Student: The target is Activator of Hsp90 ATPase homologue 1/2-like C-terminal domain-containing protein, from Bacteroidota.

Target sequence: MITKETVFTKDTENKKITVVRSFDAPLADVWEAWTNPEILDKWWAPKPYRAETREMNFTEGGRWIYAMIGPQGDSSLCKEEFRTIVTEESITNKVSFCDEAYNDNPDFPLMYWNKGFAANGDATTVNIEINFDSEQDLQTIITMGFEEGFKMGLGNLDELLSSRD

Starting minibinder sequence: MSIPEMLKNGLRIMVVLYKLGMTVFAFMGADYFRMLARSTKLSKKEVEEILEELKEYAKIRPEEAEELKKLLEEAEKR

This is the structural model for those sequences.
Amino acid sequence: MITKETVFTKDTENKKITVVRSFDAPLADVWEAWTNPEILDKWWAPKPYRAETREMNFTEGGRWIYAMIGPQGDSSLCKEEFRTIVTEESITNKVSFCDEAYNDNPDFPLMYWNKGFAANGDATTVNIEINFDSEQDLQTIITMGFEEGFKMGLGNLDELLSSRD
Amino acid sequence: MSIPEMLKNGLRIMVVLYKLGMTVFAFMGADYFRMLARSTKLSKKEVEEILEELKEYAKIRPEEAEELKKLLEEAEKR
Repeated sequence: MITKETVFTKDTENKKITVVRSFDAPLADVWEAWTNPEILDKWWAPKPYRAETREMNFTEGGRWIYAMIGPQGDSSLCKEEFRTIVTEESITNKVSFCDEAYNDNPDFPLMYWNKGFAANGDATTVNIEINFDSEQDLQTIITMGFEEGFKMGLGNLDELLSSRD
Repeated sequence: MSIPEMLKNGLRIMVVLYKLGMTVFAFMGADYFRMLARSTKLSKKEVEEILEELKEYAKIRPEEAEELKKLLEEAEKR
């Protein structure tokens, strides 16, 4: 049995967050869940929020624009801009908060993600590195509740993958 | 950054997020604030400083601010 624990490491000296999580599902299924907007919308947002994709072009130079929608109907927009994609191996992308015209909101940090995917027997390990321009940007993201929010999203994915049995 | 500094900074960020209409992220930040406040011990001076920062948030979310104030007072007594 593959552990469902999330290893979340904050490295302020190097302006980096590392997240390691394994899923009890084949690599292809985990890859699809991280790249297919219909599936992302089901798990990406921490409860009680939900994700709603506005635009997805999954290619190098493309982007994923989504709303994170609260239980009162309030929403916030996020944008991921894909830099490199190696199918079933890795994705690098820039993440920003954005306005309704999809422009970056300069008041909030940029995040530079490197997501790695690897088969581990019948399971898949996802290894994420998030780099920041400054230590203050990293601390802002932590203070916004990123660790707990992202862990909840990863738990949603565990539940989703388990229901496919 | 120390936990009292994180609590003060969190309140400032939540105010900015509400003013920008990014309320989902303000809710997530408030959840993190609650987690920190429930898990720490705060001095009287630290609570007074955080309560000063809470005043701006209270103008936006007065009922939630009262809840957060209670958590800070509990952290002082812990």

All structures and effects on binding described here come from computation, not from experiment.

What happens when the binder's phenylalanine 25 goes to leucine and its phenylalanine 27 to lysine?

Tutor: Predicted binding is about the same, so the starting design remains our baseline, the best design so far. In the binder's second helix, Leu25 keeps the target's Ser76, Phe97 and Met144 but no longer reaches Met68 or Cys78. Lys27 trades packing against target Tyr49 for a salt bridge with Asp74. A loss and a gain may cancel, but this pairing cannot show that.

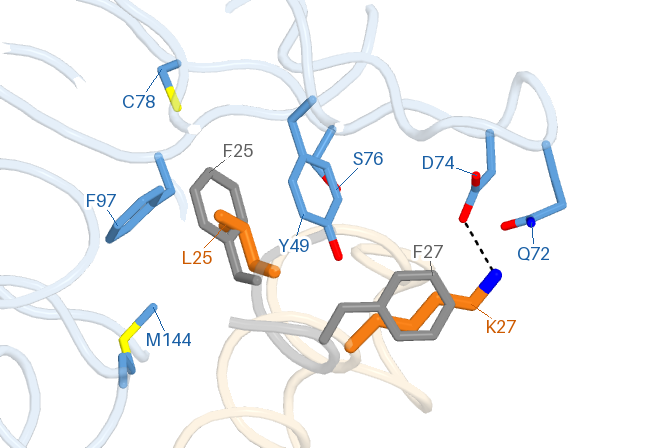
Phenylalanine 25 to leucine and phenylalanine 27 to lysine, with old side chains gray, new ones orange, and target residues including Tyr49, Asp74 and Phe97 blue. These views use one predicted model apiece and draw its polar contacts as dashes; the description keeps to bonds found in a majority of the models.

Student: What about leucine 20 to glutamine, in the binder's first helix?

Tutor: This mutation is predicted to boost binding, and the variant becomes the baseline. Leu20 rests against the target's Phe108. Gln20 keeps that contact and adds a hydrogen bond to neighboring Asp107, so an amide seems to suit this spot where an aromatic ring meets an acid.

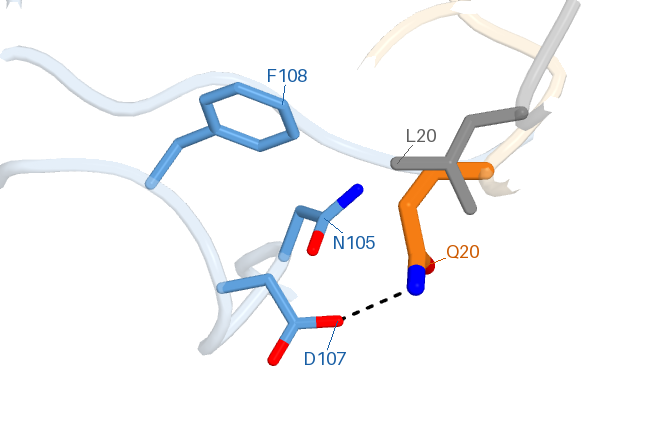
Leucine 20 to glutamine, beside target Asn105, Asp107 and Phe108.

Student: And valine 24 to arginine, in the second helix?

Tutor: It underperforms badly in silico. The binder's Val24 nestles among target Tyr49, Met68, Asp74, Ser75 and Ser76, with its backbone hydrogen-bonded to Ser76. With arginine, the binder cannot be placed reliably on the target. The long, charged side chain probably does not fit.

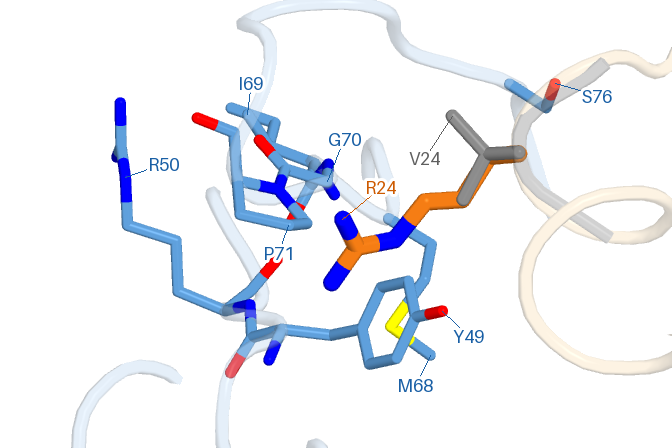
Valine 24 to arginine, laid onto the earlier design's pose near target Tyr49, Met68 and Ser76.

Student: How does the binder fare with glycine 21 to histidine plus phenylalanine 25 to methionine?

Tutor: It is expected to be a weaker binder. In the loop between the helices, His21 only grazes the target, as glycine does. Met25 gives up target Cys78 while picking up Met144, and the backbone hydrogen bond from binder Val24 to target Ser76 disappears. Either mutation could be responsible.

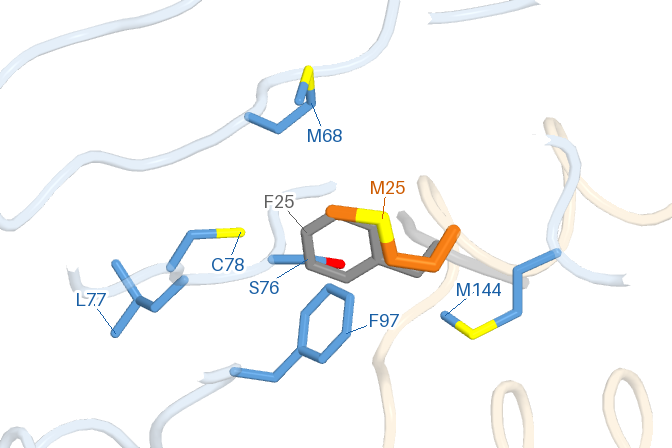
Phenylalanine 25 to methionine, among target Met68, Cys78, Phe97 and Met144.

Student: What does phenylalanine 27 to isoleucine do?

Tutor: It leaves predicted binding essentially unchanged and is not kept. In this baseline, binder Phe27 lies against target Asp74 and makes a backbone hydrogen bond to Tyr49, whereas Ile27 merely brushes Tyr49. The aromatic ring appears dispensable.

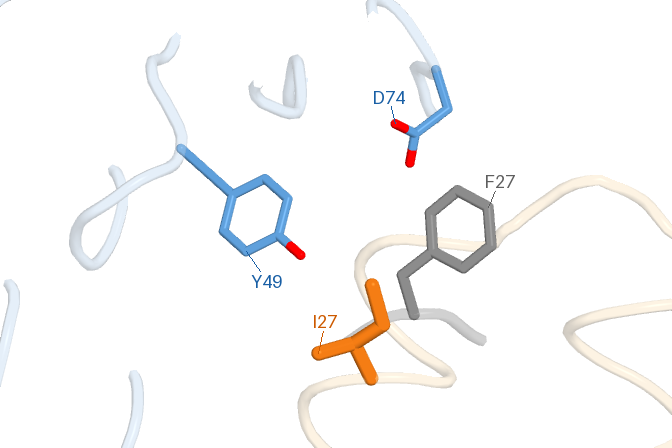
Phenylalanine 27 to isoleucine, near target Tyr49 and Asp74.

Student: Suppose valine 24 to arginine comes with phenylalanine 27 to glutamine.

Tutor: That pair is predicted to diminish binding sharply. Again no trustworthy bound arrangement emerges, so there are no new contacts to interpret. Arg24 does this on its own, making it the likely cause, and Gln27 offers no rescue.

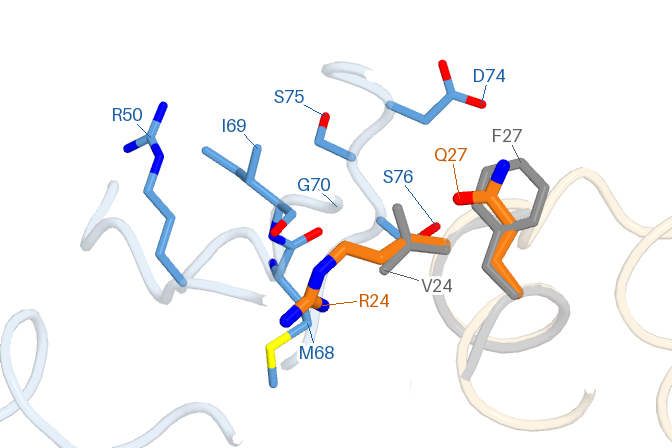
Valine 24 to arginine and phenylalanine 27 to glutamine, laid onto the earlier design's pose near target Met68, Asp74 and Ser76.

Student: How about valine 16 to lysine together with phenylalanine 27 to glutamate?

Tutor: This variant outperforms the baseline in silico, and both mutations carry forward. In the first helix, Val16 touches target Phe108. Lys16 preserves that packing and extends to Asp107, hydrogen-bonding to its backbone, a good use of a long hydrocarbon stem with a polar tip. Glu27 loses the phenylalanine's contacts and sits near the target's equally negative Asp74, which looks unfavorable. Still, the gain cannot be assigned to either mutation alone.

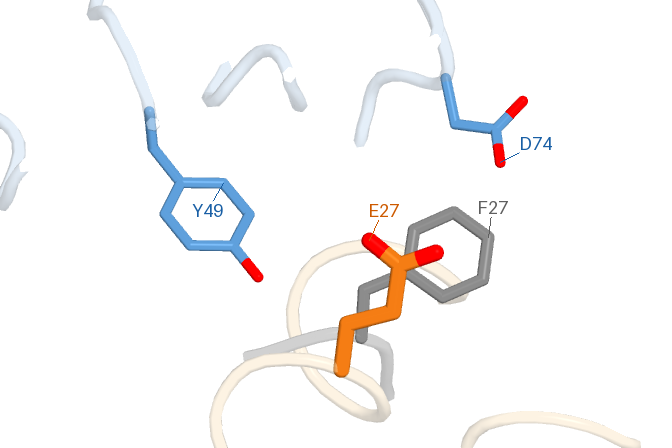
Phenylalanine 27 to glutamate, near target Tyr49 and Asp74.

Student: Then what of glutamate 27 to isoleucine?

Tutor: The mutation is predicted to diminish binding, so Glu27 stays. Isoleucine removes the like charge beside target Asp74 but scarcely reaches it or Tyr49. Glutamate apparently contributes something that these contacts do not explain.

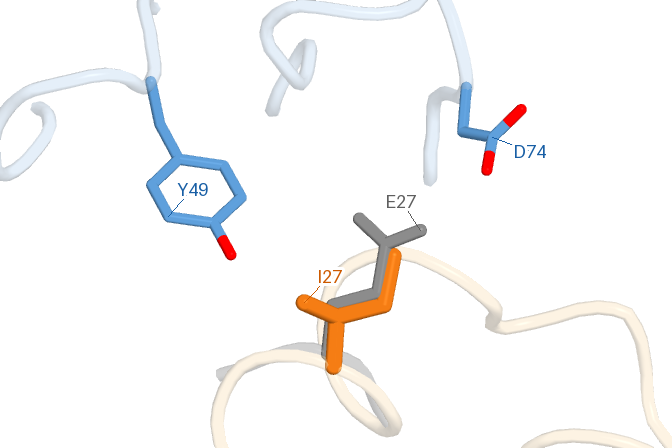
Glutamate 27 to isoleucine, near target Tyr49 and Asp74.

Student: What comes of asparagine 9 to glutamate with tyrosine 32 to histidine?

Tutor: A stronger binder is expected, and this becomes the baseline. Position 9, in the first helix, stays peripheral, skimming target Thr143 before and Gln136 after. In the second helix, His32 retains the tyrosine's packing with target Ile142, Thr143 and Gly145, and its contact with Glu148 becomes a hydrogen bond. That bond might help, though the mutations are not separated here.

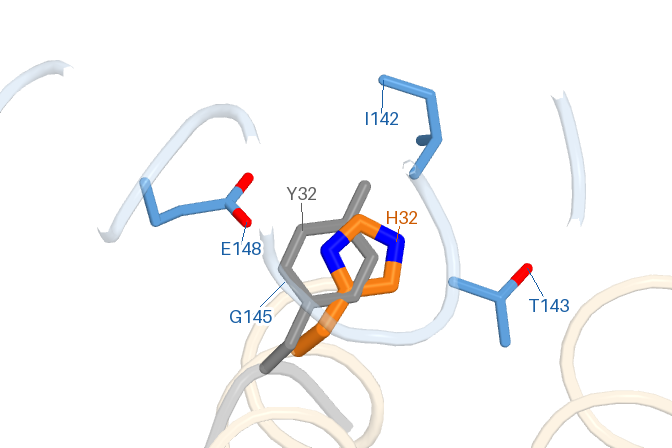
Tyrosine 32 to histidine, beside target Ile142, Thr143, Gly145 and Glu148.

Student: And glutamate 9 to leucine?

Tutor: Leucine is predicted to boost binding and joins the baseline. Where Glu9 hardly meets the target, Leu9 settles against Gln139 and Thr143. The binder's Met6 also gains target Ile142 and Thr143, although its Ile13 lets go of Thr143. Even polar residues offer carbon surfaces for packing, and leucine plausibly covers these better than glutamate.

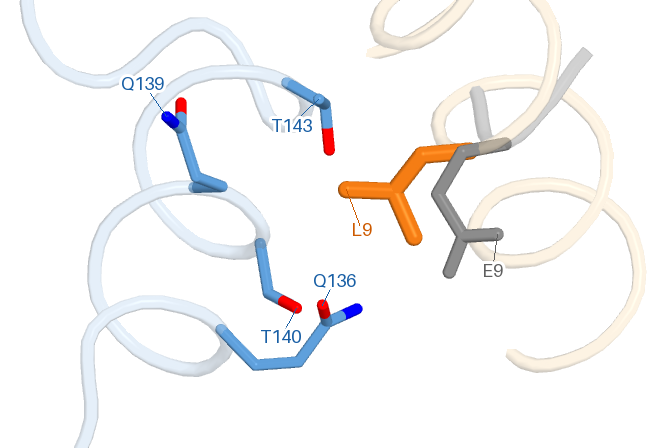
Glutamate 9 to leucine, facing target Gln136, Gln139, Thr140 and Thr143.

Student: Back in the binder's loop, what does glycine 21 to threonine do?

Tutor: The variant is expected to be a much weaker binder. Both residues make only glancing contact around target Ser75, so local packing explains little. Farther away, binder Met6 loses target Gln139, Ile142 and Thr143. Glycine may permit a backbone turn that branched threonine resists, altering how the helices sit.

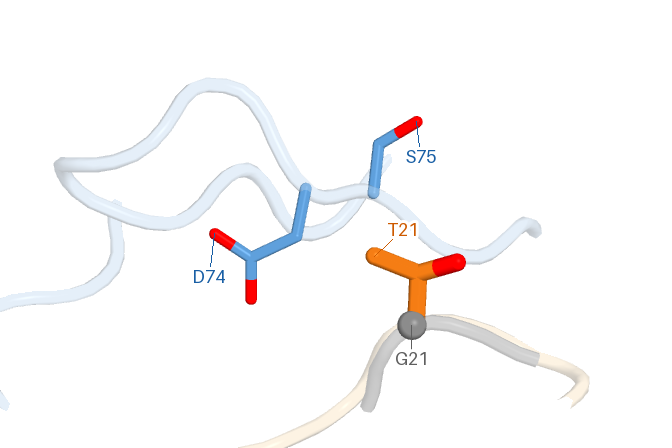
Glycine 21 to threonine near target Asp74 and Ser75, with the old binder laid onto the new pose.

Student: How does histidine 32 to arginine compare?

Tutor: In silico it underperforms by a wide margin. Arg32 keeps the histidine's packing, forms a salt bridge with target Glu148 and hydrogen-bonds to the backbone of Ile142, all of which looks attractive. However, binder Met6 comes away from the target. Accommodating the longer side chain may cost more elsewhere than it gains locally.

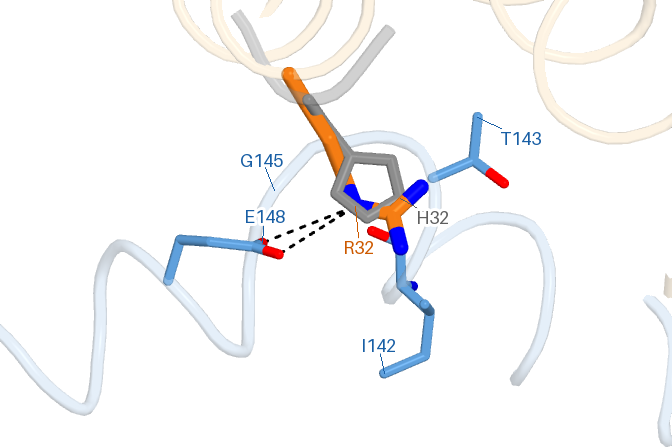
Histidine 32 to arginine, beside target Ile142, Thr143, Gly145 and Glu148.

Student: What about leucine 9 to glutamate combined with glutamate 27 to lysine?

Tutor: Together they are predicted to diminish binding greatly. In the current baseline, Glu27 hydrogen-bonds to target Tyr49. Lys27 instead bonds to target Gln72 and forms a salt bridge with Asp74. Meanwhile, the packing of binder Leu9 and Met6 around target Gln139 and Thr143 is lost. Reversing the helpful leucine mutation likely accounts for some of the drop, and the new charge pair does not make up for it.

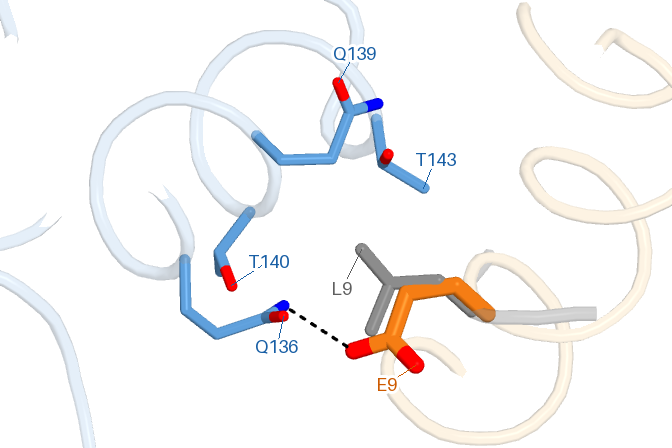
Leucine 9 to glutamate, facing target Gln136, Gln139, Thr140 and Thr143.

Student: And leucine 9 to serine, alone?

Tutor: This variant underperforms in silico. Little Ser9 only just reaches target Thr143, and binder Met6 again loses its packing, while binder Ile13 regains Thr143. Taken with the glutamate result, this suggests that position 9 benefits from a sizeable nonpolar side chain.

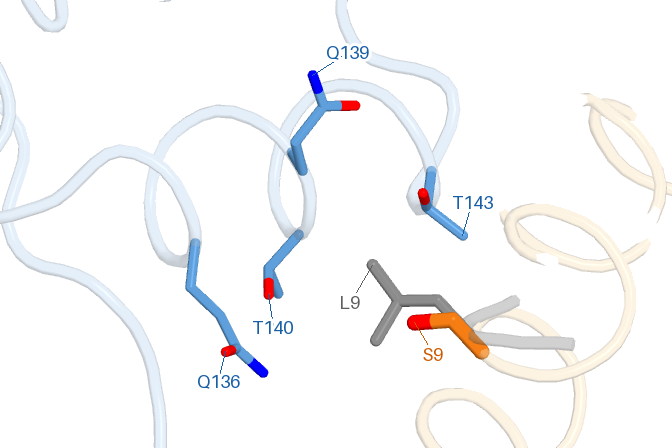
Leucine 9 to serine, facing target Gln139 and Thr143.

Student: What is the effect of leucine 17 to arginine, in the first helix?

Tutor: A far weaker binder is expected. Leu17 lies against the target's Phe108 and Met144. Arg17 touches the same residues but brings a charge onto a greasy surface, presumably at the cost of shedding water. Binder Ile13 also loses target Met144, and binder Met6 loses Gln139 and Ile142.

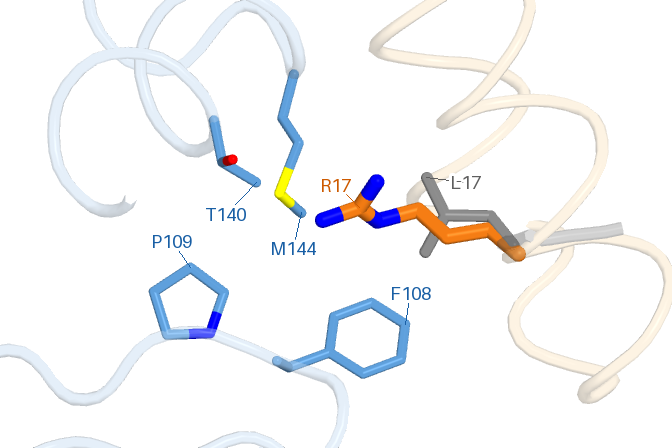
Leucine 17 to arginine, near target Phe108, Pro109, Thr140 and Met144.

Student: How about histidine 32 to glutamate?

Tutor: It performs on a par with the baseline in silico, so His32 stays. Glu32 still meets target Thr143 and Gly145, but loses Ile142 and the hydrogen bond to Glu148. That bond therefore seems less important than it looks.

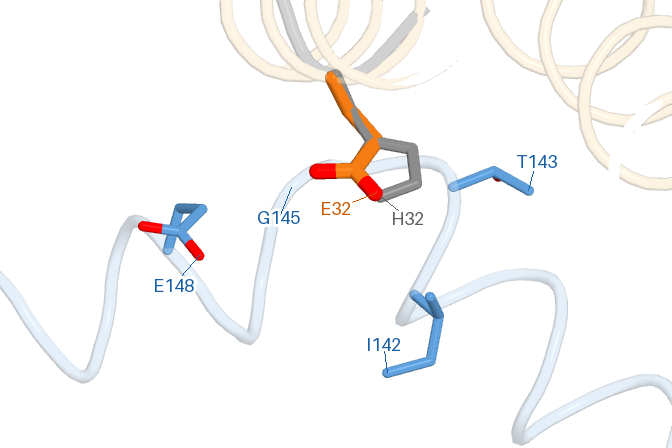
Histidine 32 to glutamate, beside target Ile142, Thr143, Gly145 and Glu148.

Student: What happens with methionine 1 to glutamine and valine 24 to serine?

Tutor: The combination is predicted to diminish binding. At the binder's tip, Gln1 touches target Gln139 just as methionine does. Ser24 stays against target Tyr49 and Met68 and adds hydrogen bonds with Met68, Asp74 and Ser76, but valine's packing on Asp74 and Ser75 goes, as do the contacts of binder Met6. The new bonds may only replace ones made with water, though neither mutation is isolated.

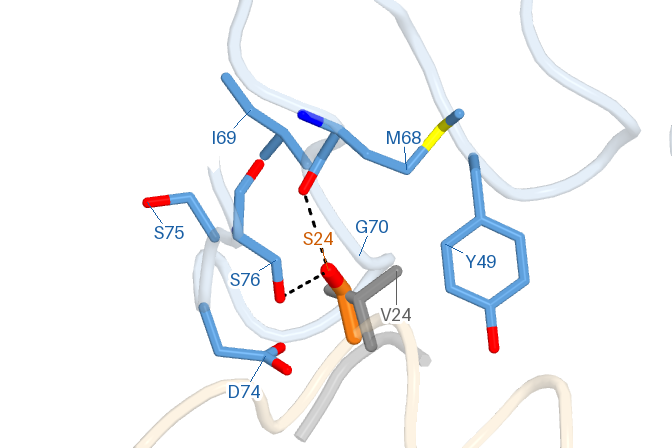
Valine 24 to serine, among target Tyr49, Met68, Asp74 and Ser76.

Student: And leucine 17 to alanine?

Tutor: Predicted binding holds about steady, and the baseline keeps leucine. Ala17 retains target Phe108 but not Met144, while binder Val24 regains packing and a backbone hydrogen bond with target Ser76. Position 17 seems to tolerate a small nonpolar residue far better than a large charged one.

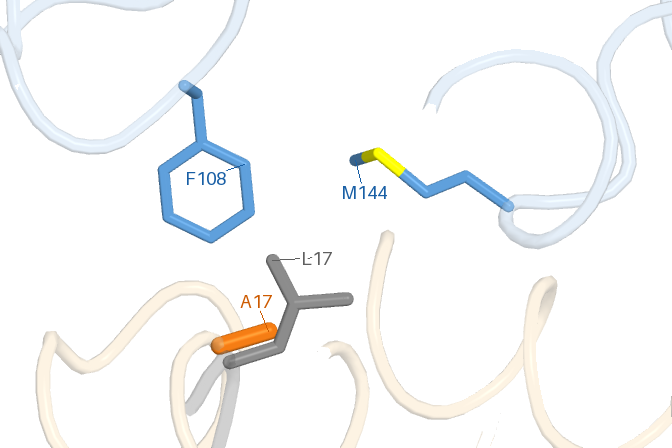
Leucine 17 to alanine, near target Phe108 and Met144.

Student: Which design comes out best overall?

Tutor: It is the baseline reached with glutamate 9 to leucine. Relative to the start, it carries asparagine 9 to leucine, valine 16 to lysine, leucine 20 to glutamine, phenylalanine 27 to glutamate and tyrosine 32 to histidine. It is expected to be a much stronger binder, and its interface is modelled with confidence.

Final sequence: MSIPEMLKLGLRIMVKLYKQGMTVFAEMGADHFRMLARSTKLSKKEVEEILEELKEYAKIRPEEAEELKKLLEEAEKR

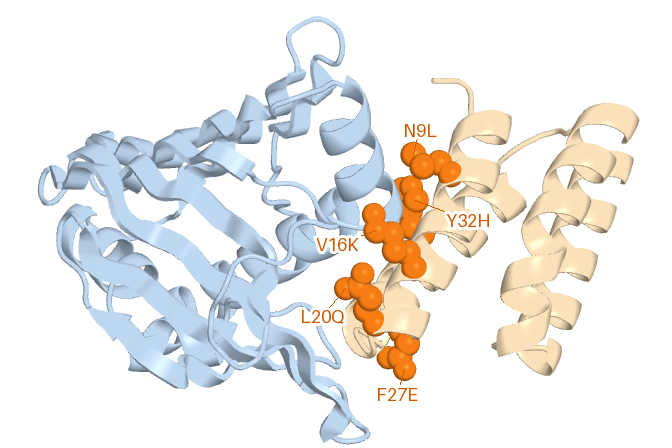
The whole final complex, with the target pale blue, the binder pale orange and side chains that differ from the start as orange spheres.

Student: So what does this target want from a binder?

Tutor: The predictions favor a nonpolar center with polar partners at its edge. In the center, binder position 24 suits a compact hydrophobic residue such as valine against target Tyr49 and Met68. Binder Phe25 spans target Met68, Cys78, Phe97 and Met144, though its replacements appear only in pairs. Position 17 accepts leucine or alanine beside target Phe108.

Along the target helix bearing Gln139 and Thr143, leucine is favored at binder position 9, accompanied by Met6, whose contacts fade in many variants predicted to be weaker. Near target Asp107, the predictions favor hydrogen-bond donors: glutamine at 20, and possibly lysine at 16. Position 27 prefers glutamate to isoleucine despite the nearby acid, position 32 accepts histidine or glutamate, and the loop does best with glycine at 21.

They disfavor arginine at 17, 24 or 32, threonine at 21, and serine or glutamate at 9. They also caution against giving up packing for an extra salt bridge or hydrogen bond, since such additions do not reliably improve predicted binding here.